# Design review: a minibinder against Tail protein

The target is Tail protein.

Target sequence: MSNETDNVITLETPIKRGEQLINSVTLMKPNAGTLRGLSLASVANADVDALIKVLPRITSPSLTEQEVGALDLVDMVALAGKVVGFLSPASAQ

Starting binder sequence: SDKEVAKFFLRVFALLRKNGLLEIFEKFIKNFAKKYNRGSKLEELMKDIEEIIKALKESDISEETKQEILEELYKLLMVLRKMEKEENQ

In silico complex, binder last:
């Protein structure tokens, strides 16, 4: 069982959706279907274009590609760190 | 561009994490990201990158790892220099 609190990222800059704010996102561990059409190497290397495509698939609430592309750098780094961590042999088991 | 900055900065982050160096450089990483998001002067951001380059060159990590990380840091620095030049024109 994954530790859900370890996978929650509080955004330093909340994402605005009209009148609503997204203050945090939960990242789900990707599986083979999640990575369909994406280069595993690109995602593991924190490639920005790859992250823009993968993060909508594994965030709750699900972010759009435009929202991911507009993230502040500090928030993008936090999300990238979790994604890379899921794919790291040393951490992921 | 902002996308290019994110690209090379994230590559540096991933390389630091892969090589077990993230704890040593965490303060640098967080500080740069915060300054960038707040719109700090590009000259100040480039100075921070130059400081991490100096620290990395003086470290006793392997030359192969050092050069791999330095390559991405120099790319980030070049992007920032290009952006600064474009702002002054």
């Amino acid at each position: 069982m994954s530790n859900e609190t370890d996978n929650v990222i509080t955004l330093e800059t909340p994402i605005k959706r009209g009148e609503q704010l997204i203050n945090s996102v939960t990242l789900m561990k990707p599986n083979a279907g999640t990575l369909r059409g994406l280069s595993l190497a690109s995602v593991a290397n924190a490639d920005v274009d790859a992250l823009i495509k993968v993060l909508p698939r594994i965030t709750s609430p699900s972010l759009t590609e435009q929202e991911v592309g507009a993230l502040d750098l500090v928030d993008m780094v936090a999300l990238a760190g979790k994604v890379v961590g899921f794919l790291s042999p040393a951490s992921a088991q | 561009s902002d996308k290019e900055v994110a690209k090379f900065f994230l590559r540096v982050f991933a390389l630091l994490r892969k090589n077990g160096l993230l704890e040593i450089f965490e303060k640098f990483i967080k500080n740069f990201a915060k300054k960038y998001n707040r719109g700090s002067k590009l000259e100040e951001l480039m100075k921070d990158i130059e400081e991490i380059i100096k620290a990395l060159k003086e470290s006793d990590i392997s030359e192969e790892t050092k050069q791999e990380i330095l390559e991405e840091l120099y790319k980030l620095l070049m992007v920032l220099r290009k952006m600064e030049k474009e702002e002054n024109q």

Every structure and binding outcome here is computed, not measured.

## Round 1: Y36N

Y36N replaces Tyr36, in the binder's second helix, with a smaller polar residue. The starting design has no reliable position on the target, so the tyrosine's contacts are unknown. Placed in this design, the change shifts predicted binding unfavorably.

The variant cannot be placed reliably either, so contacts do not explain the loss. Tyr36 stays.

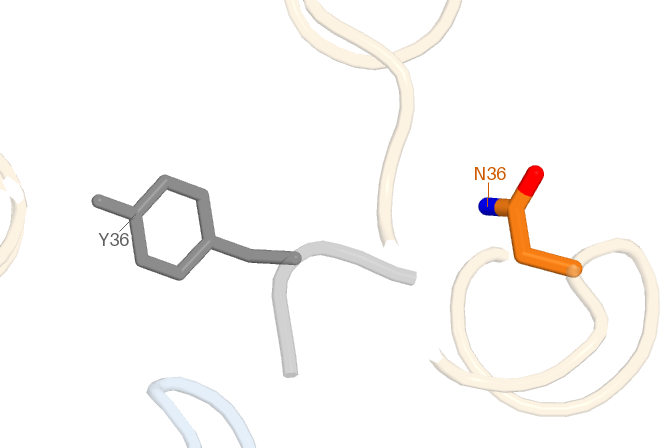
Y36N, with the old binder laid onto the new pose, the old side chain gray and the new one orange; target residues, blue in close-ups, are too distant to appear. These views use one predicted model apiece and draw its polar contacts as dashes; only those that persist from model to model count as bonds in the text.

## Round 2: K7M

K7M removes the charge of Lys7, in the binder's first helix, whose contacts are also undefined. The predicted effect on affinity is detrimental.

With methionine the binding geometry is still uncertain and offers no structural reason. The starting design remains the best so far.

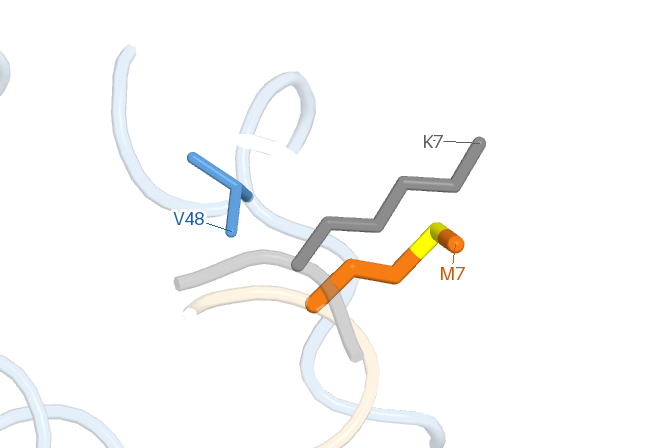
K7M, shown with the target's Val48.

## Round 3: K3Y

K3Y puts an aromatic ring near the start of the binder's first helix, where Lys3 has no assignable partner. When it is introduced, the modelled complex is tighter.

The binder now takes a defined position, with Tyr3 lying against the target's Val48 and Asp49 and hydrogen bonding to Asp49. Tyrosine probably suits this mixed patch by offering a ring to the valine and a hydrogen bond donor to the aspartate. K3Y is carried forward.

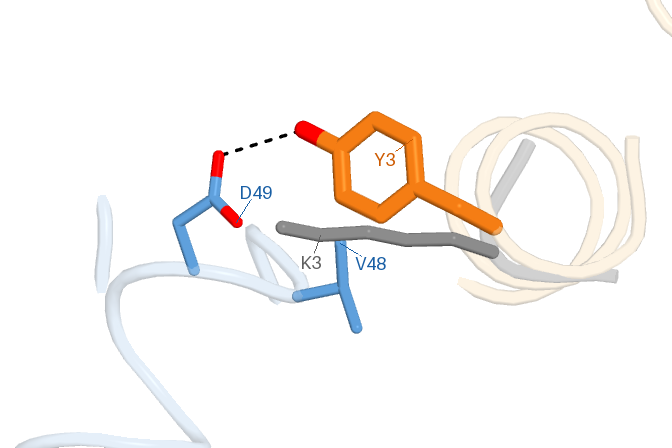
K3Y beside the target's Val48 and Asp49.

## Round 4: L10R

L10R introduces a charge in the binder's first helix, where Leu10 rests against the target's Val48, Met76 and Val77. Where this change is made, predicted affinity falls sharply.

The variant loses its defined placement. The likely reason is that burying arginine among these nonpolar side chains strips water from its charge without adequate compensation. Leu10 is retained.

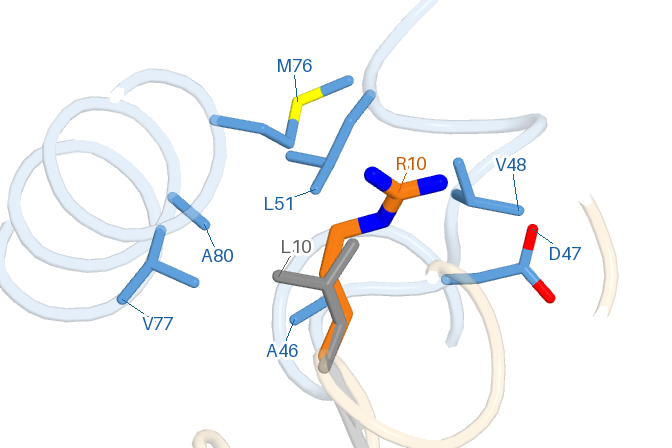
L10R laid onto the earlier design's pose, among target residues including Val48, Leu51, Met76 and Val77.

## Round 5: K18M

K18M alters Lys18, a residue of the binder's first helix with no persistent target contact. The change seems to help predicted binding a great deal.

Met18 only grazes the target's Asn45, and the binder's Lys34 loses a salt bridge to the target's Glu12. These contacts do not account for so large a gain, though removing a charge at the interface edge may contribute. K18M joins K3Y in the best design so far.

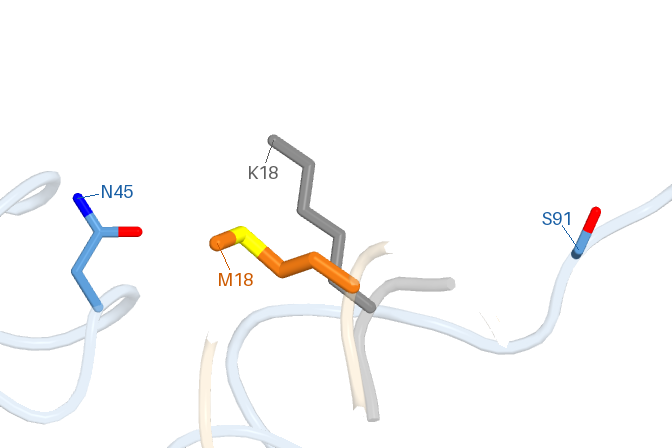
K18M with the target's Asn45 and Ser91.

## Round 6: N37D

In the binder's second helix, Asn37 sits against the target's Asp72 and Leu73 and hydrogen bonds to the Leu73 backbone. The change at issue is N37D, and predicted binding improves.

Asp37 keeps those contacts and adds a hydrogen bond to the backbone of the target's Val74. A carboxylate is a good partner for exposed backbone NH groups at the start of a helix, which plausibly outweighs repulsion from nearby Asp72. N37D is carried forward.

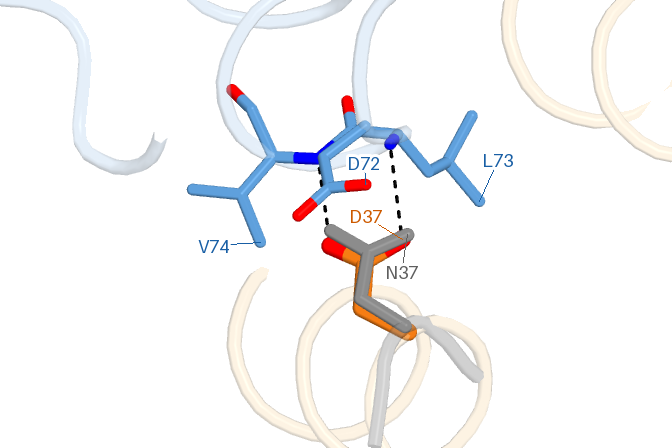
N37D next to the target's Asp72, Leu73 and Val74.

## Round 7: K34R

K34R exchanges one positive side chain for another in the binder's second helix, where Lys34 just brushes the target's Val74. Placed in the best design so far, it leaves predicted binding about where it was.

Arg34 contacts Val74 more fully and forms a salt bridge with the target's Glu12. Charge pairs compete with water, which may be why this one brings no clear gain. The change is not adopted in this round.

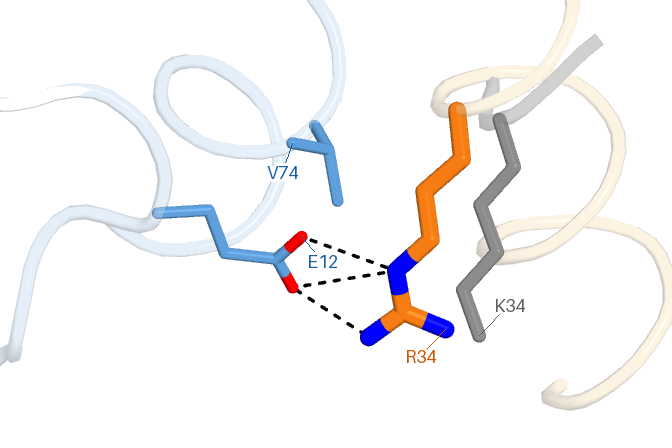
K34R with the target's Glu12 and Val74.

## Round 8: K27P

K27P puts proline into the binder's second helix in place of Lys27, which has no lasting contact with the target. Essentially no effect on affinity is expected.

Pro27 does not engage the target either. Proline often disrupts helices, but the model appears to tolerate it here. Lys27 stays.

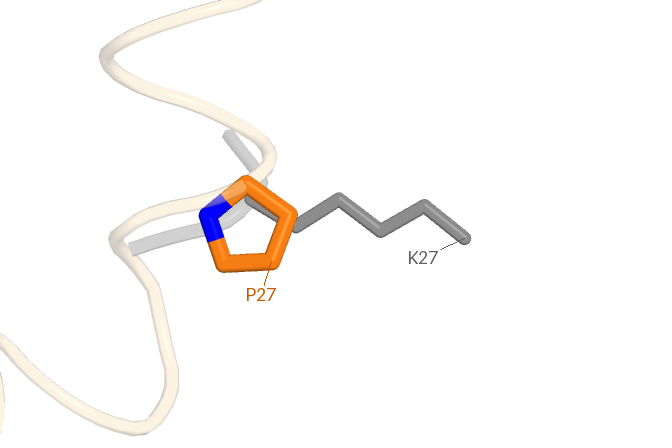
K27P, with no target residue near enough to draw.

## Round 9: A33L

A33L enlarges Ala33, which sits in the binder's second helix against the target's Leu73 and Val74. When it is introduced, the modelled complex is much weaker.

The binder no longer has a dependable position. Alanine probably lets the helix approach the target closely, leaving too little room for leucine. The change is dropped.

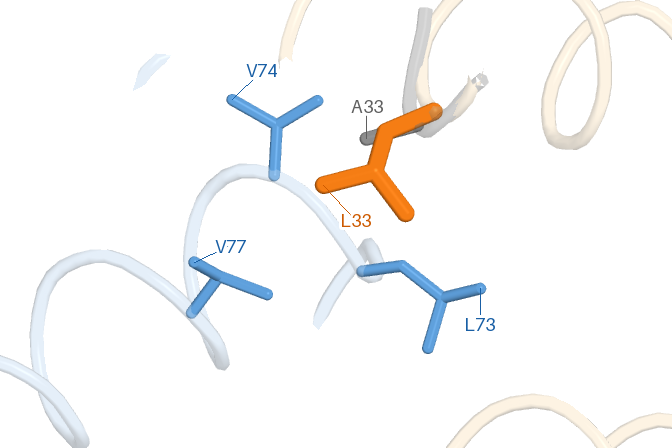
A33L facing the target's Leu73, Val74 and Val77.

## Round 10: A6S, K7R and F32E

A6S and K7R alter the binder's first helix, and F32E its second. Beforehand, Ala6 lightly touches the target's Val48 and Leu73, Lys7 lies against Val48, and Phe32 against Leu73. Where all three changes are made, predicted affinity drops steeply.

Ser6 keeps the light contacts, Arg7 only skims Val48, and Glu32 has no stable partner on the target. Elsewhere, the binder's Phe9 and Phe13 lose their packing with the target's Val77 and Ala80, respectively. New contacts from the binder's Arg17 to the target's Gly81, and a salt bridge from the binder's Lys34 to the target's Glu12, do not compensate. Lost hydrophobic packing is a plausible cause, but no single change can be blamed. None is kept.

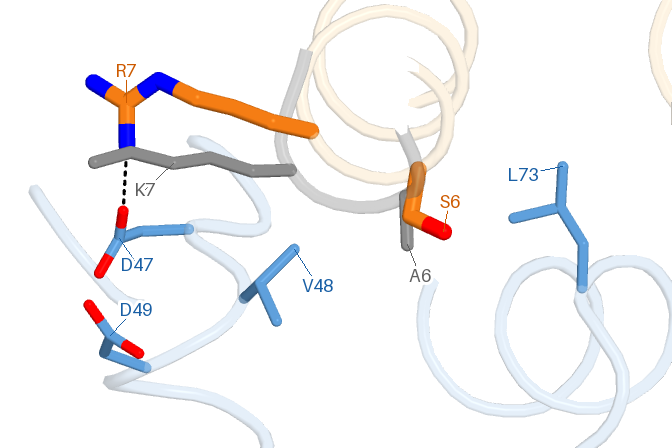
K7R and A6S with the target's Asp47, Val48, Asp49 and Leu73.

## Round 11: K7L

K7L places a branched, nonpolar side chain where the binder's Lys7 lies along the target's Val48. The change seems to hurt predicted binding badly.

Leu7 makes only glancing contact with the target's Asp47 and Val48, and the binder's Leu10 also loses its packing against Val48. Lysine's flexible stem and charged tip may suit a valine flanked by aspartates better than leucine does. Lys7 stays.

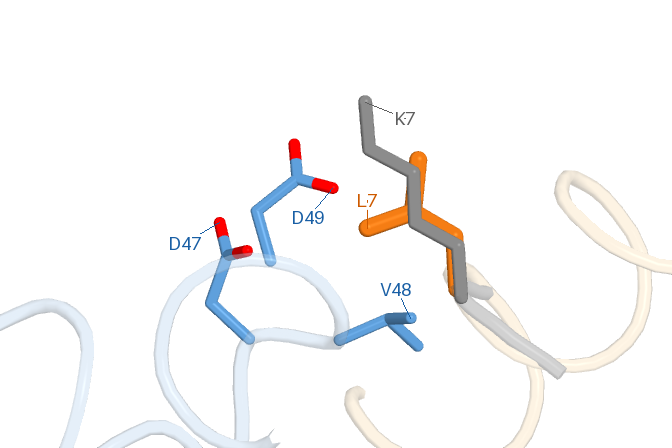
K7L near the target's Asp47, Val48 and Asp49.

## Round 12: A33V

A33V adds two methyl groups to the binder's Ala33, which meets the target's Leu73 and Val74. The predicted consequence is that binding worsens greatly.

Val33 still contacts both residues, but the binder's Phe13 loses its packing against the target's Ala80. Together with the leucine result, this suggests that even modest extra bulk at position 33 disturbs how the helices sit on the target. Ala33 is retained.

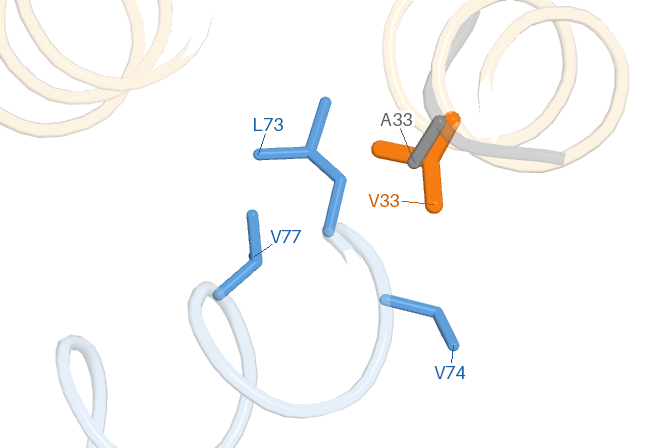
A33V facing the target's Leu73, Val74 and Val77.

## Round 13: K7S

K7S shortens the binder's Lys7, the first-helix residue resting on the target's Val48. Placed in the best design so far, it shifts predicted binding unfavorably.

Ser7 scarcely reaches Val48. Methionine, leucine and serine all remove the positive charge and all fare worse, so attraction to the target's Asp47 and Asp49 may matter, although no salt bridge is seen. Arginine, tried only alongside other changes, cannot settle the point. The change is dropped.

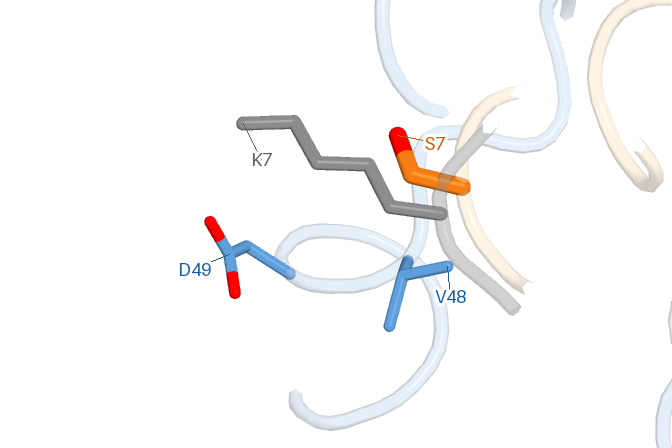
K7S with the target's Val48 and Asp49.

## Round 14: Y3F, A14Q and F32H

Y3F, A14Q and F32H are made together. In the binder's first helix, Tyr3 contacts the target's Val48 and hydrogen bonds to Asp49, while Ala14 meets the target's Asn45. In its second, Phe32 lies against the target's Leu73. The predicted effect on affinity is strongly detrimental.

The variant's placement is too uncertain to assign contacts. Losing the tyrosine hydroxyl, crowding position 14 and making position 32 more polar could each contribute, and this round cannot separate them. All three are discarded.

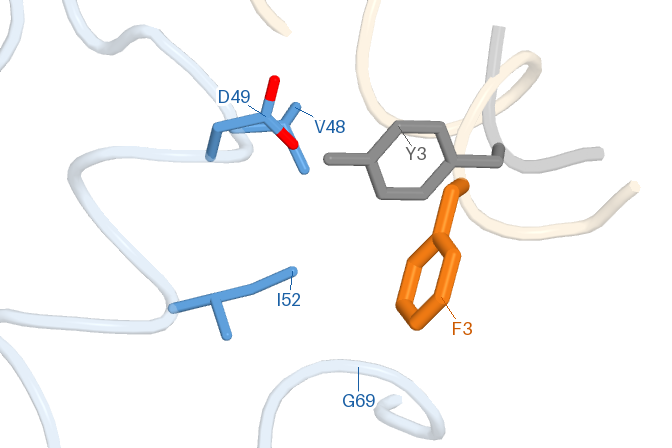
Y3F with the target's Val48, Asp49, Ile52 and Gly69.

## Round 15: F13V, K30F and K34R

F13V shrinks Phe13, which reaches from the binder's first helix to the target's Val77, Ala80 and Gly81. K30F and K34R alter the second helix, where Lys30 has no consistent contact and Lys34 brushes the target's Val74. When the three are introduced, the modelled complex is tighter.

Val13 keeps only the Val77 contact, Phe30 covers the target's Val74, Val77 and Ala78, and Arg34 meets Val74 and forms a salt bridge with the target's Glu12. The binder's Ala14 now reaches the target's Val84, and the binder's Arg17 contacts the target's Gly85 and hydrogen bonds to its Gly81 backbone. In exchange, the target's Val48 loses packing from the binder's Lys7 and Leu10, and its Leu73 from the binder's Phe32.

Moving aromatic bulk from one helix to the other may let the binder settle further along the target helix. K34R alone made little difference, which points toward the other changes or the combination. All three are carried forward.

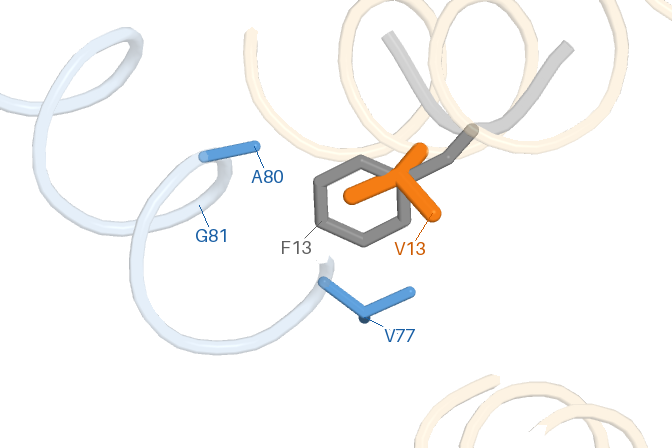
F13V opposite the target's Val77, Ala80 and Gly81.

## Round 16: K66R

K66R alters Lys66, in the binder's fourth helix, which has no regular contact with the target. Where it is made, predicted affinity declines.

Arg66 also stays off the target. The binder's Phe32 regains the target's Leu73, but the binder's Ala14, Arg17 and Phe30 lose packing with the target's Asn45, Gly85 and Ala78, respectively. Those losses may explain the decline, though how this change produces them is unclear. Lys66 stays.

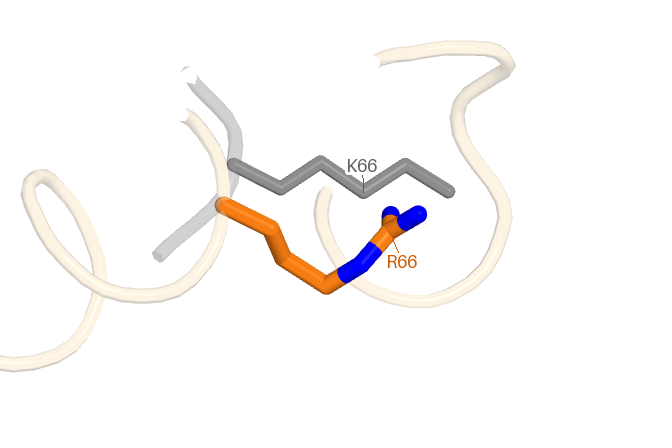
K66R, with no target residue close enough to show.

## Round 17: S40A

S40A removes the hydroxyl of Ser40, a binder loop residue without a sustained target contact. The change seems to do little or nothing to predicted binding.

Ala40 likewise lies outside the interface, which probably explains the indifference. The change is not kept.

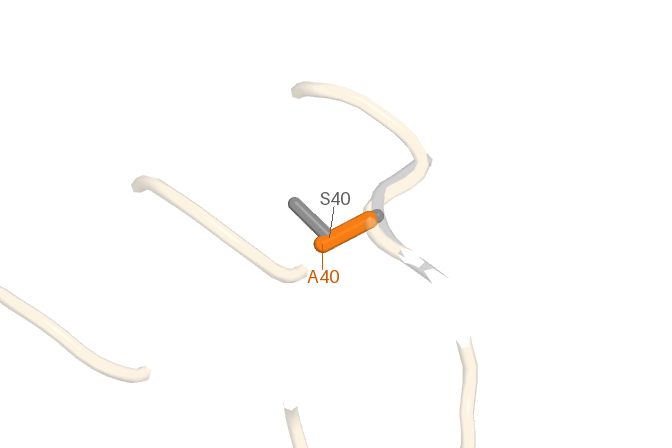
S40A, with no target residue within drawing range.

## The final design

The overall best is the design from round 15, carrying K3Y, F13V, K18M, K30F, K34R and N37D. It is predicted to bind far better than the start, with a confidently modelled interface.

Final binder sequence: SDYEVAKFFLRVVALLRMNGLLEIFEKFIFNFARKYDRGSKLEELMKDIEEIIKALKESDISEETKQEILEELYKLLMVLRKMEKEENQ

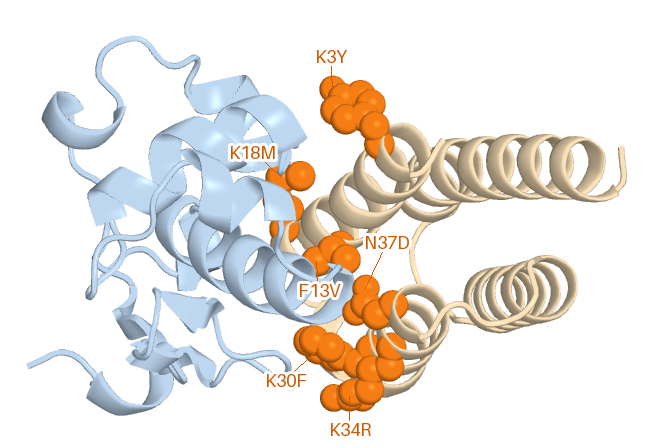
The whole final complex, with the target pale blue, the binder pale orange and side chains that differ from the start as orange spheres.

## What this target wants from a binder

The predictions favor a nonpolar face, built from two binder helices, over the target's Leu73, Val74, Met76, Val77 and Ala78. The binder's Phe9, Leu10, Val13, Phe30 and Tyr36 supply that surface, with a small alanine at position 33. The binder's Ala14 and Arg17 extend the interface toward the target's Val84. Val13 and Phe30 are supported only as a set with Arg34, whose salt bridge alone brings no predicted gain.

Around this core, the predictions favor well-placed hydrogen bonds: tyrosine at binder position 3 for the target's Asp49, and aspartate at position 37 for the backbone of the target's Leu73 and Val74. They also prefer lysine at binder position 7 and, strongly, methionine over lysine at 18, for reasons the contacts leave open.

On the binder, they argue against arginine at position 10, added bulk at 33, uncharged replacements at 7, asparagine at 36 and arginine at 66. Polar residues at 32 are suspect too, although they were tried only in combination with other changes.